The target is a PadR N-terminal domain-containing transcription regulator from the TACK group of archaea, possibly one domain of the full protein: MVEIVRSFLNTINTIIILWLLSVKPRHGYEIMKEIERLTGVSLNPGVVYPFLHRLEEEGFALSRRVKEKNKTRRCYFLTAEGKRLFNRLRSLFKKRLRVFAESLMYNSRSE

The starting binder is a nanobody (VHH): QVQLVESGGGLVQPGGSLRLSCAASGFFFEDYVMAWFRQAPGKEREGVSWLLVVIGRTTYVDSVKDRFTISRHNANNTVYLQMNMLKPEDTAIYYCAAIPFILDYRRSGPRYYWGQGTQVTVSS

Folding the sequences together gives this model.
Amino acid sequence: MVEIVRSFLNTINTIIILWLLSVKPRHGYEIMKEIERLTGVSLNPGVVYPFLHRLEEEGFALSRRVKEKNKTRRCYFLTAEGKRLFNRLRSLFKKRLRVFAESLMYNSRSE
Amino acid sequence: QVQLVESGGGLVQPGGSLRLSCAASGFFFEDYVMAWFRQAPGKEREGVSWLLVVIGRTTYVDSVKDRFTISRHNANNTVYLQMNMLKPEDTAIYYCAAIPFILDYRRSGPRYYWGQGTQVTVSS
Repeated sequence: MVEIVRSFLNTINTIIILWLLSVKPRHGYEIMKEIERLTGVSLNPGVVYPFLHRLEEEGFALSRRVKEKNKTRRCYFLTAEGKRLFNRLRSLFKKRLRVFAESLMYNSRSE
Repeated sequence: QVQLVESGGGLVQPGGSLRLSCAASGFFFEDYVMAWFRQAPGKEREGVSWLLVVIGRTTYVDSVKDRFTISRHNANNTVYLQMNMLKPEDTAIYYCAAIPFILDYRRSGPRYYWGQGTQVTVSS
């Protein structure tokens, strides 16, 4: 039970990050701020940045240095493969939620 | 709890074939990279092959490319390593590993899960 719930939470955070990158290029700090706004939970930079780096290493994301006034910031966006990953994970998670919801409805109906 | 159990190791002649299996349980299979590592006597454990389960992407180290194939069972949480054209330098303990692909909000990096290993010996 706890393991399953933890897995759902981790999957949701992963999907949110991929979703945010699918909408437009974003700086890492924007991603963390948006996750906090959507979920109410602050993610640690030491968790988010290594994940973004893994996405880039695997070819699911690319990053560019973008000049913004007097600062240069690294901006991430999904590759075509990254968009396919996002859609696949979203589909699988939706299926997991459907199965869970059906289990709740079955118990509510009784035999 | 996460469990990985390898099988299929053994003694084989050079040029021969073996198929390793890894039965996995206790997690959502599609959230992981499933991998095979090996450790030869006196050497460090090294990665051999990886399967990103969610999209089916496979990766191999150059020394086994075109000889080894990582795959999965369609209906269960079993990963295979088909090893063909085996060479004496492939002799090692082979380990199944599960590596979380998805983000763990409580960890700075993925925690690896390991099987117990299975011995593969390629000798005349």

The site is mostly helical. The nanobody's CDR1 meets target Ser7, Thr11, Leu92 and Arg96, CDR2 lies against Phe60, Leu85 and their neighbors, and CDR3 reaches Asn10, Val47, Phe51 and Arg54. Numbering is sequential along each chain, with no antibody scheme. Nothing here is measured; every structure and outcome is a prediction. Each candidate adds mutations to the parent, the best binder so far, and a parent stays until replaced.

The first candidate has isoleucine in place of Val33, threonine in place of Ile55 and tyrosine in place of Leu103. Val33 has no stable contact, Ile55 rests on target Phe60 and Leu85, and Leu103 meets target Thr14, Val47 and Phe51. The mutations presumably make the binder far inferior. No reliable complex emerges, and the three effects cannot be separated.

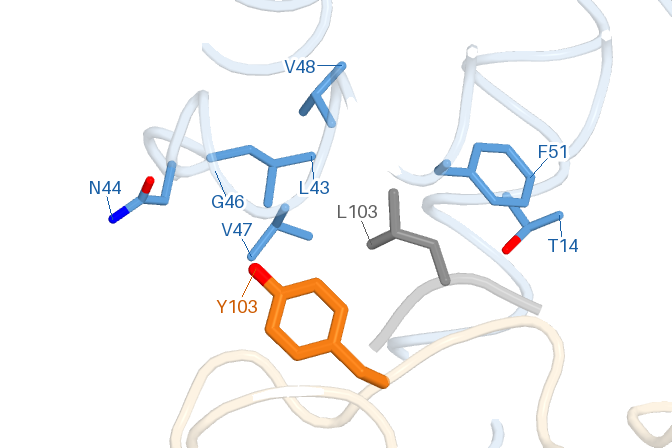
Tyrosine in place of Leu103, overlaid on the parent's pose near target Thr14, Val47 and Phe51, with the old side chain gray, the new orange and target residues blue. These views use one predicted model apiece and draw its polar contacts as dashes; some don't hold up in repeat predictions, and the text doesn't count them.

Tyrosine in place of Leu103 next comes with phenylalanine in place of Glu30, which touches target Leu92, and alanine in place of Ser108, which grazes target Gly46, Val47 and Pro50. This variant performs far worse in the prediction. Its placement is too uncertain to suggest a cause.

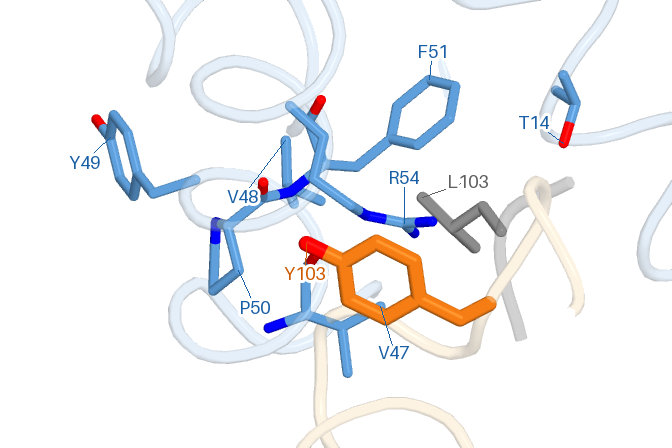
Tyrosine in place of Leu103, overlaid on the parent's pose near target Val47, Phe51 and Arg54.

Another candidate combines threonine in place of Ile55, tyrosine in place of Leu103 and histidine in place of Tyr112, a CDR3 residue without lasting contacts. Together they produce a predicted gain in binding, and this becomes the parent. The pose shifts: Thr55 keeps only target Leu85, while Tyr103 packs against target Asn10 and Val47 and hydrogen-bonds to Asn10 and, through the backbone, Arg54. Binder Arg57 switches its salt bridge from target Glu58 to Glu81, and binder Phe101 gains target Phe51. Since Thr55 and Tyr103 also appeared in the first candidate, their value seems to depend on the accompanying mutations.

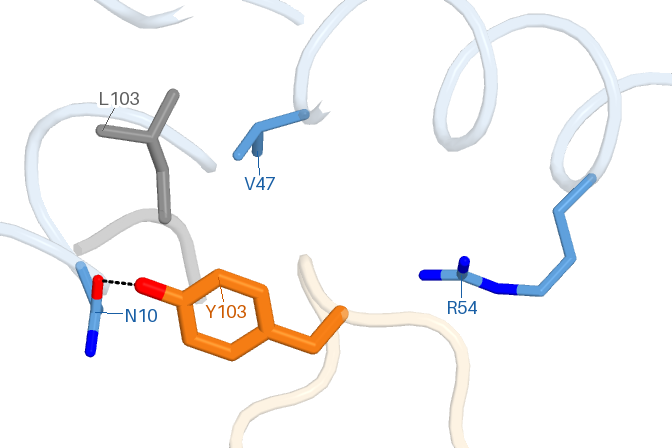
Tyrosine in place of Leu103 near target Asn10, Val47 and Arg54, with the earlier binder overlaid on this candidate's pose.

Leucine in place of Arg57 changes a CDR2 residue that bonds to target Glu81 and the Glu58 backbone while lying on Phe60. The result is likely a far poorer binder, with no dependable pose. Leucine can pack but cannot donate side-chain hydrogen bonds, a plausible reason.

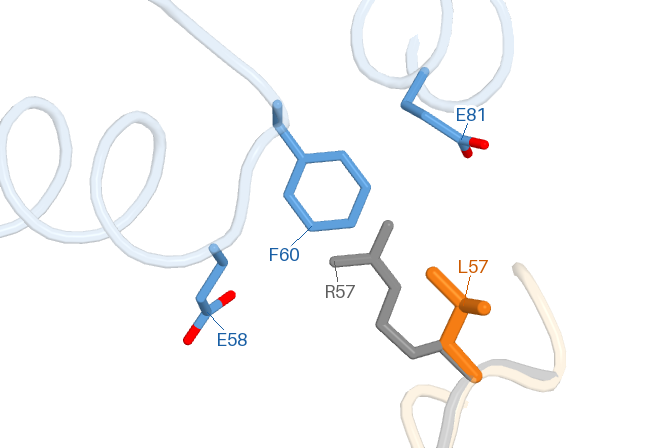
Leucine in place of Arg57, overlaid on the parent's pose near target Glu58, Phe60 and Glu81.

Tyrosine in place of Leu52 alters another CDR2 contact with target Phe60. What it does is sharply reduce predicted binding. No convincing complex forms, perhaps because the larger ring lacks room.

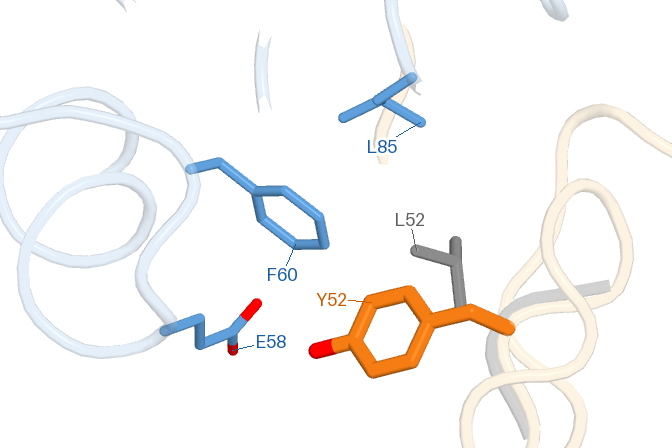
Tyrosine in place of Leu52, overlaid on the parent's pose near target Glu58, Phe60 and Leu85.

In CDR1, leucine in place of Phe29, which has no steady partner, joins phenylalanine in place of Glu30, beside target Leu92. This variant is expected to associate more readily and becomes the parent. Leu29 stays out of contact, but Phe30 packs against target Thr11, Leu89, Leu92, Phe93 and Arg96. An aromatic ring probably suits this largely nonpolar patch better than a carboxylate, although Leu29 may contribute and Phe30 did not suffice in its earlier combination.

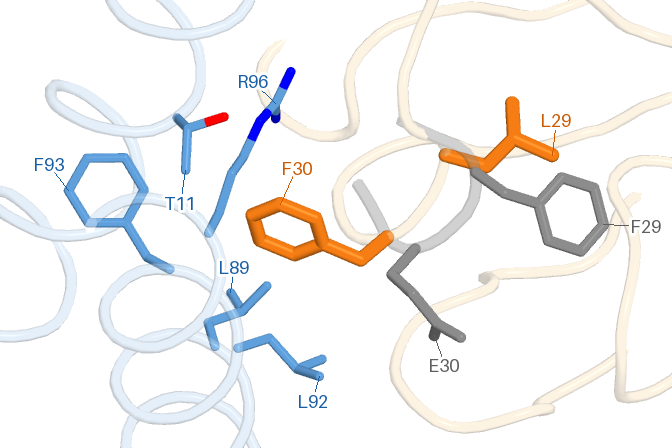
Phenylalanine in place of Glu30 and leucine in place of Phe29, with target Thr11, Leu89, Leu92, Phe93 and Arg96.

Next come alanine in place of Gly26, a CDR1 residue with no stable contact, and glutamate in place of Asp104, which brushes target Arg54. They presumably leave the binder far inferior. The pose is unresolved, and such sparse contacts offer no explanation.

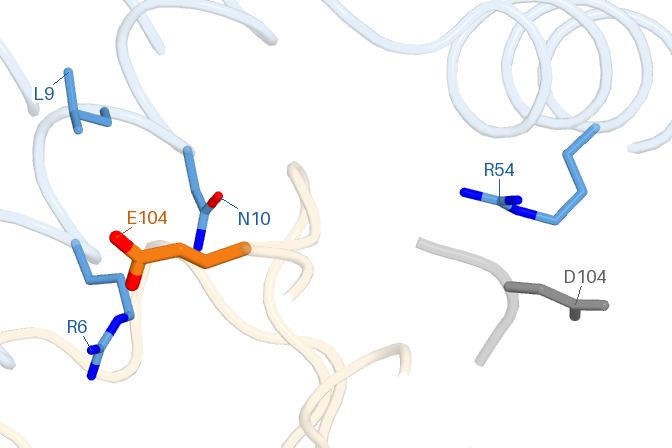
Glutamate in place of Asp104, overlaid on the parent's pose near target Arg6, Asn10 and Arg54.

Glutamate in place of Phe30 withdraws the ring from its patch, while phenylalanine in place of Ile102 changes a CDR3 residue touching target Asn13, Val47 and Phe51. The variant performs far worse computationally, without a trustworthy pose. Lost packing at position 30 could be responsible, but so could the added bulk at 102.

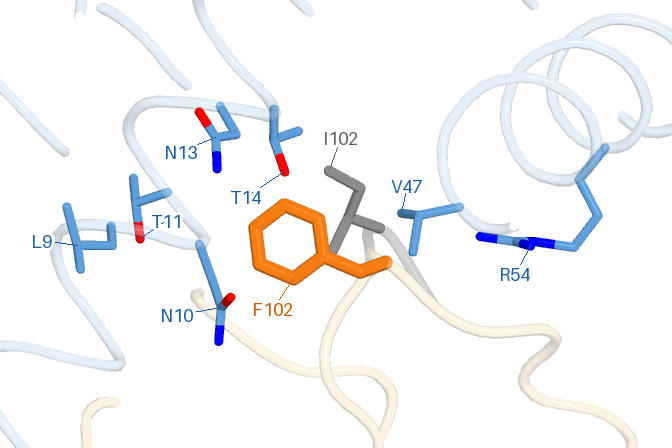
Phenylalanine in place of Ile102, overlaid on the parent's pose near target Asn13, Val47 and Arg54.

Asparagine in place of Asp31 neutralizes a CDR1 residue that hydrogen-bonds to target Thr11. It produces a large predicted loss, and the binder cannot be placed reliably. The two side chains are similar in size, so charge or hydrogen-bond acceptance probably matters.

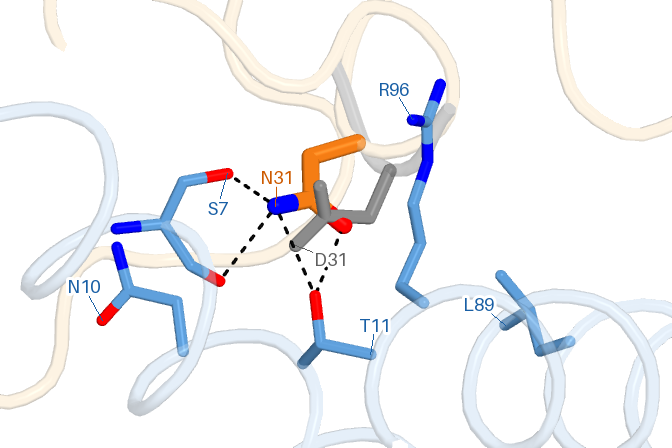
Asparagine in place of Asp31, with target Ser7, Thr11 and Arg96.

Phenylalanine in place of Ile102 returns, now with glutamate in place of Gly109, a CDR3 residue without steady contacts. This is likely a poorer binder. The ring keeps isoleucine's partners and adds target Ile17 and Leu43, and Glu109 finds none. However, binder Tyr103 loses target Val47, and binder Arg106 loses a salt bridge to target Glu58. Either mutation may disturb the loop enough to outweigh the added packing.

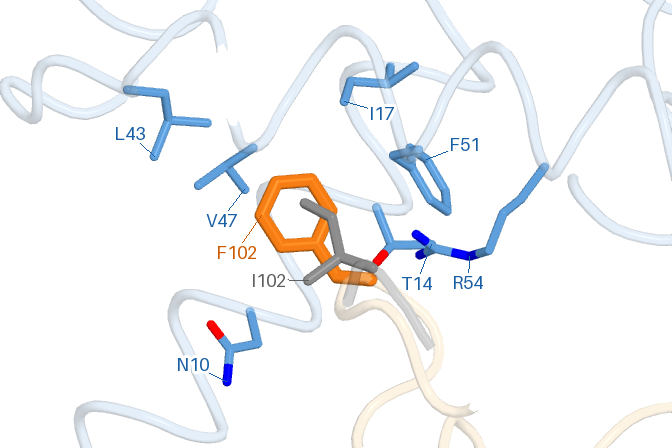
Phenylalanine in place of Ile102, with target Ile17, Leu43, Val47 and Phe51.

Valine in place of Ile102 shortens the same side chain by one carbon. Its effect is to cut predicted binding sharply. Valine retains target Phe51 and the backbone bond to Arg54 but loses Asn13 and Val47, suggesting that isoleucine's reach matters.

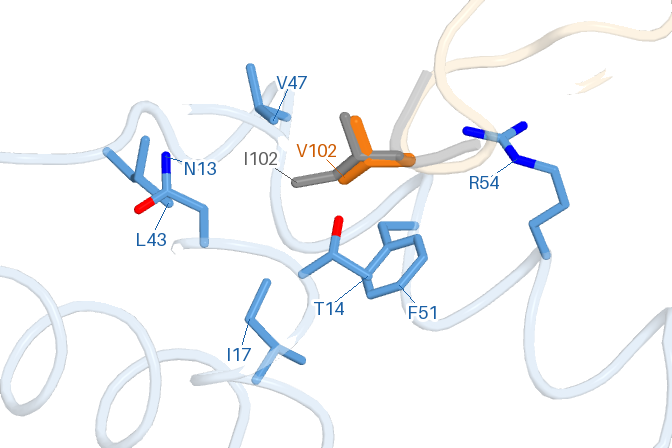
Valine in place of Ile102, with target Asn13, Val47, Phe51 and Arg54.

Serine in place of Thr55, which skims target Leu85 and Arg88, accompanies glycine in place of Tyr113, which hydrogen-bonds to target Glu3. The variant is expected to associate far less readily. Ser55 only grazes target Phe60 and Leu85, and Gly113 has no stable contact. Binder Phe30 and Pro100 also lose target Arg96 and Asn10, respectively, so the disturbance appears to spread.

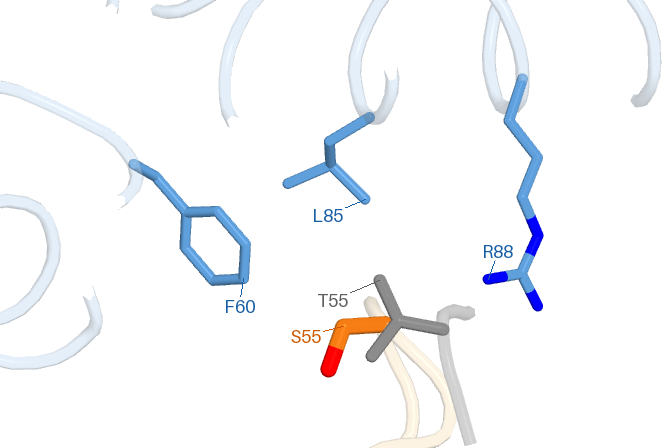
Serine in place of Thr55, with target Phe60, Leu85 and Arg88.

Serine in place of Arg57 revisits the contact with target Phe60 and the Glu58 backbone. It presumably makes the binder far inferior, and no firm pose results. With leucine also disfavored, the position seems to need arginine's combination of length and polar tip.

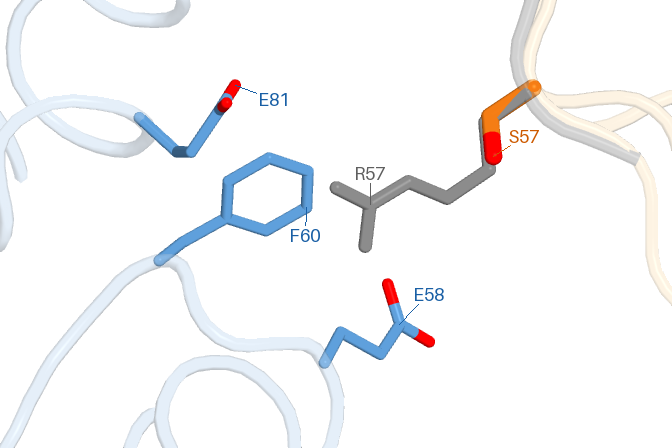
Serine in place of Arg57, overlaid on the parent's pose near target Glu58, Phe60 and Glu81.

Alanine in place of Val54, which packs against target Arg88 and Leu89, is paired with lysine in place of Arg106, the salt-bridge partner of target Glu58. The variant performs far worse in the model, and its pose is uncertain. Reduced packing or altered salt-bridge geometry could each explain this.

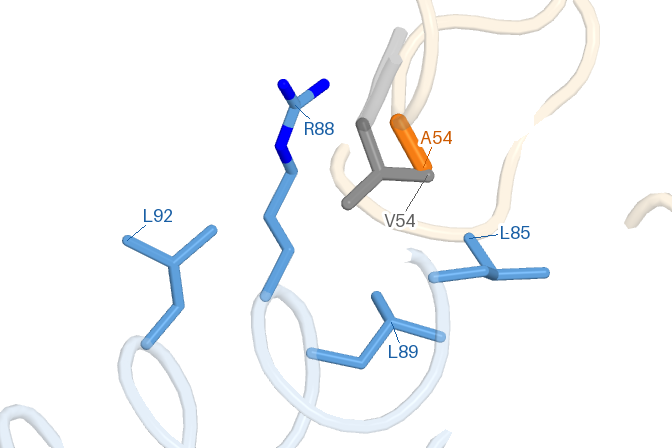
Alanine in place of Val54, with target Leu85, Arg88, Leu89 and Leu92.

Valine in place of Phe30, on the patch around target Phe93, comes with isoleucine in place of Thr55, near target Leu85. They produce a large computed loss and no credible complex. Valine may underfill the patch, though restoring Ile55 could also matter.

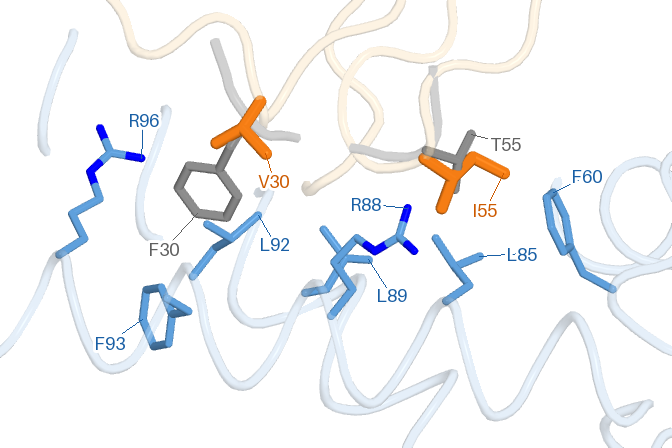
Valine in place of Phe30 and isoleucine in place of Thr55, overlaid on the parent's pose near target Phe60, Leu85, Leu92 and Phe93.

The next candidate has leucine in place of Phe28, histidine in place of Ile102 and proline in place of Tyr105. Phe28 touches target Arg96, Ile102 lies against target Val47 and Phe51, and Tyr105 meets target Arg54 and Glu58. This is likely a far poorer binder. With three contacts altered and no reliable pose, the cause remains open.

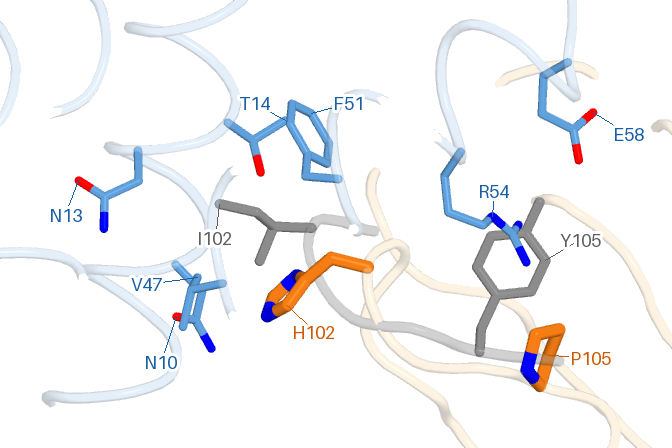
Histidine in place of Ile102 and proline in place of Tyr105, with target Val47, Phe51, Arg54 and Glu58.

Arginine in place of Asp104 reverses a charge in light contact with target Arg54. It greatly reduces predicted binding, leaving the pose undetermined. Repulsion is possible, but the candidate carrying glutamate here also fared badly, so aspartate's short side chain may help shape the loop.

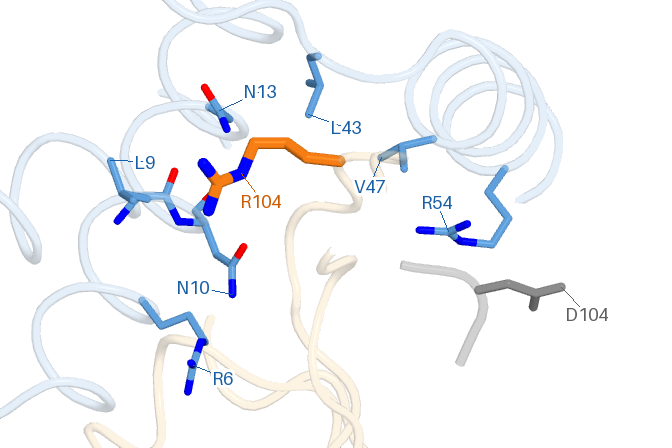
Arginine in place of Asp104, overlaid on the parent's pose near target Arg6, Asn10 and Arg54.

Glutamate in place of Arg111 reverses the charge of a CDR3 residue with no steady target contact. The variant is expected to associate more readily and becomes the parent. Glu111 has no partner either, yet binder Phe27 gains packing and a backbone bond with target Arg96, and binder Phe28 gains target Thr11. The effect seems indirect, perhaps through loop shape or overall charge.

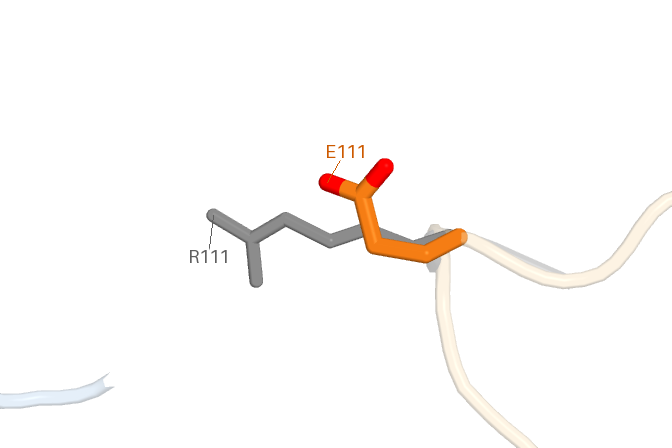
Glutamate in place of Arg111, with no target residue close enough to draw.

Phenylalanine in place of Tyr113 removes the hydroxyl from the residue bonded to target Glu3. It presumably leaves the binder on par with the parent, which is kept. The contact disappears, suggesting that this hydrogen bond contributes little.

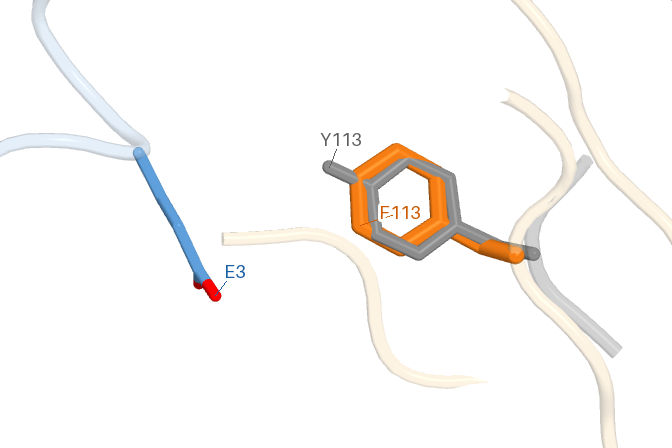
Phenylalanine in place of Tyr113, with target Glu3.

The best design carries Leu29, Phe30, Thr55, Tyr103, Glu111 and His112. It has a confidently modelled interface and is predicted to bind far better than the start: QVQLVESGGGLVQPGGSLRLSCAASGFFLFDYVMAWFRQAPGKEREGVSWLLVVTGRTTYVDSVKDRFTISRHNANNTVYLQMNMLKPEDTAIYYCAAIPFIYDYRRSGPEHYWGQGTQVTVSS

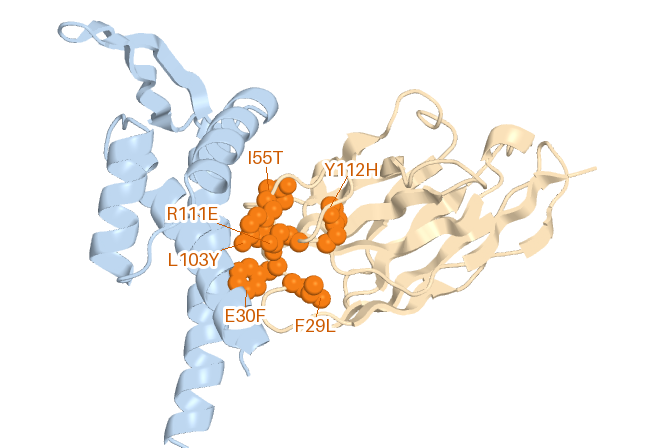
The final complex, with the target pale blue, the binder pale orange and side chains that differ from the start as orange spheres.

For this target, the predictions favor close nonpolar packing bordered by specific polar contacts. In CDR1, that means aromatic rings at 27, 28 and 30 against the surface around target Thr11, Phe93 and Arg96, with Asp31 bonded to Thr11. In CDR2, Leu52 and Val54 cover target Phe60, Leu85 and Leu89, while Arg57 reaches Glu58 and Glu81. In CDR3, Phe101, Ile102 and Tyr103 meet target Phe51, Val47 and Arg54, and Tyr105 and Arg106 engage Glu58. Away from direct contact, glutamate is preferred to arginine at binder position 111, and the hydroxyl at 113 appears optional.

The predictions disfavor shortening binder Ile102, putting tyrosine at 52, neutralizing Asp31, replacing Arg57 with leucine or serine, and making position 104 positive. Positions 30, 55 and 103 change only alongside other mutations, so their preferred residues are best kept in the combination found here.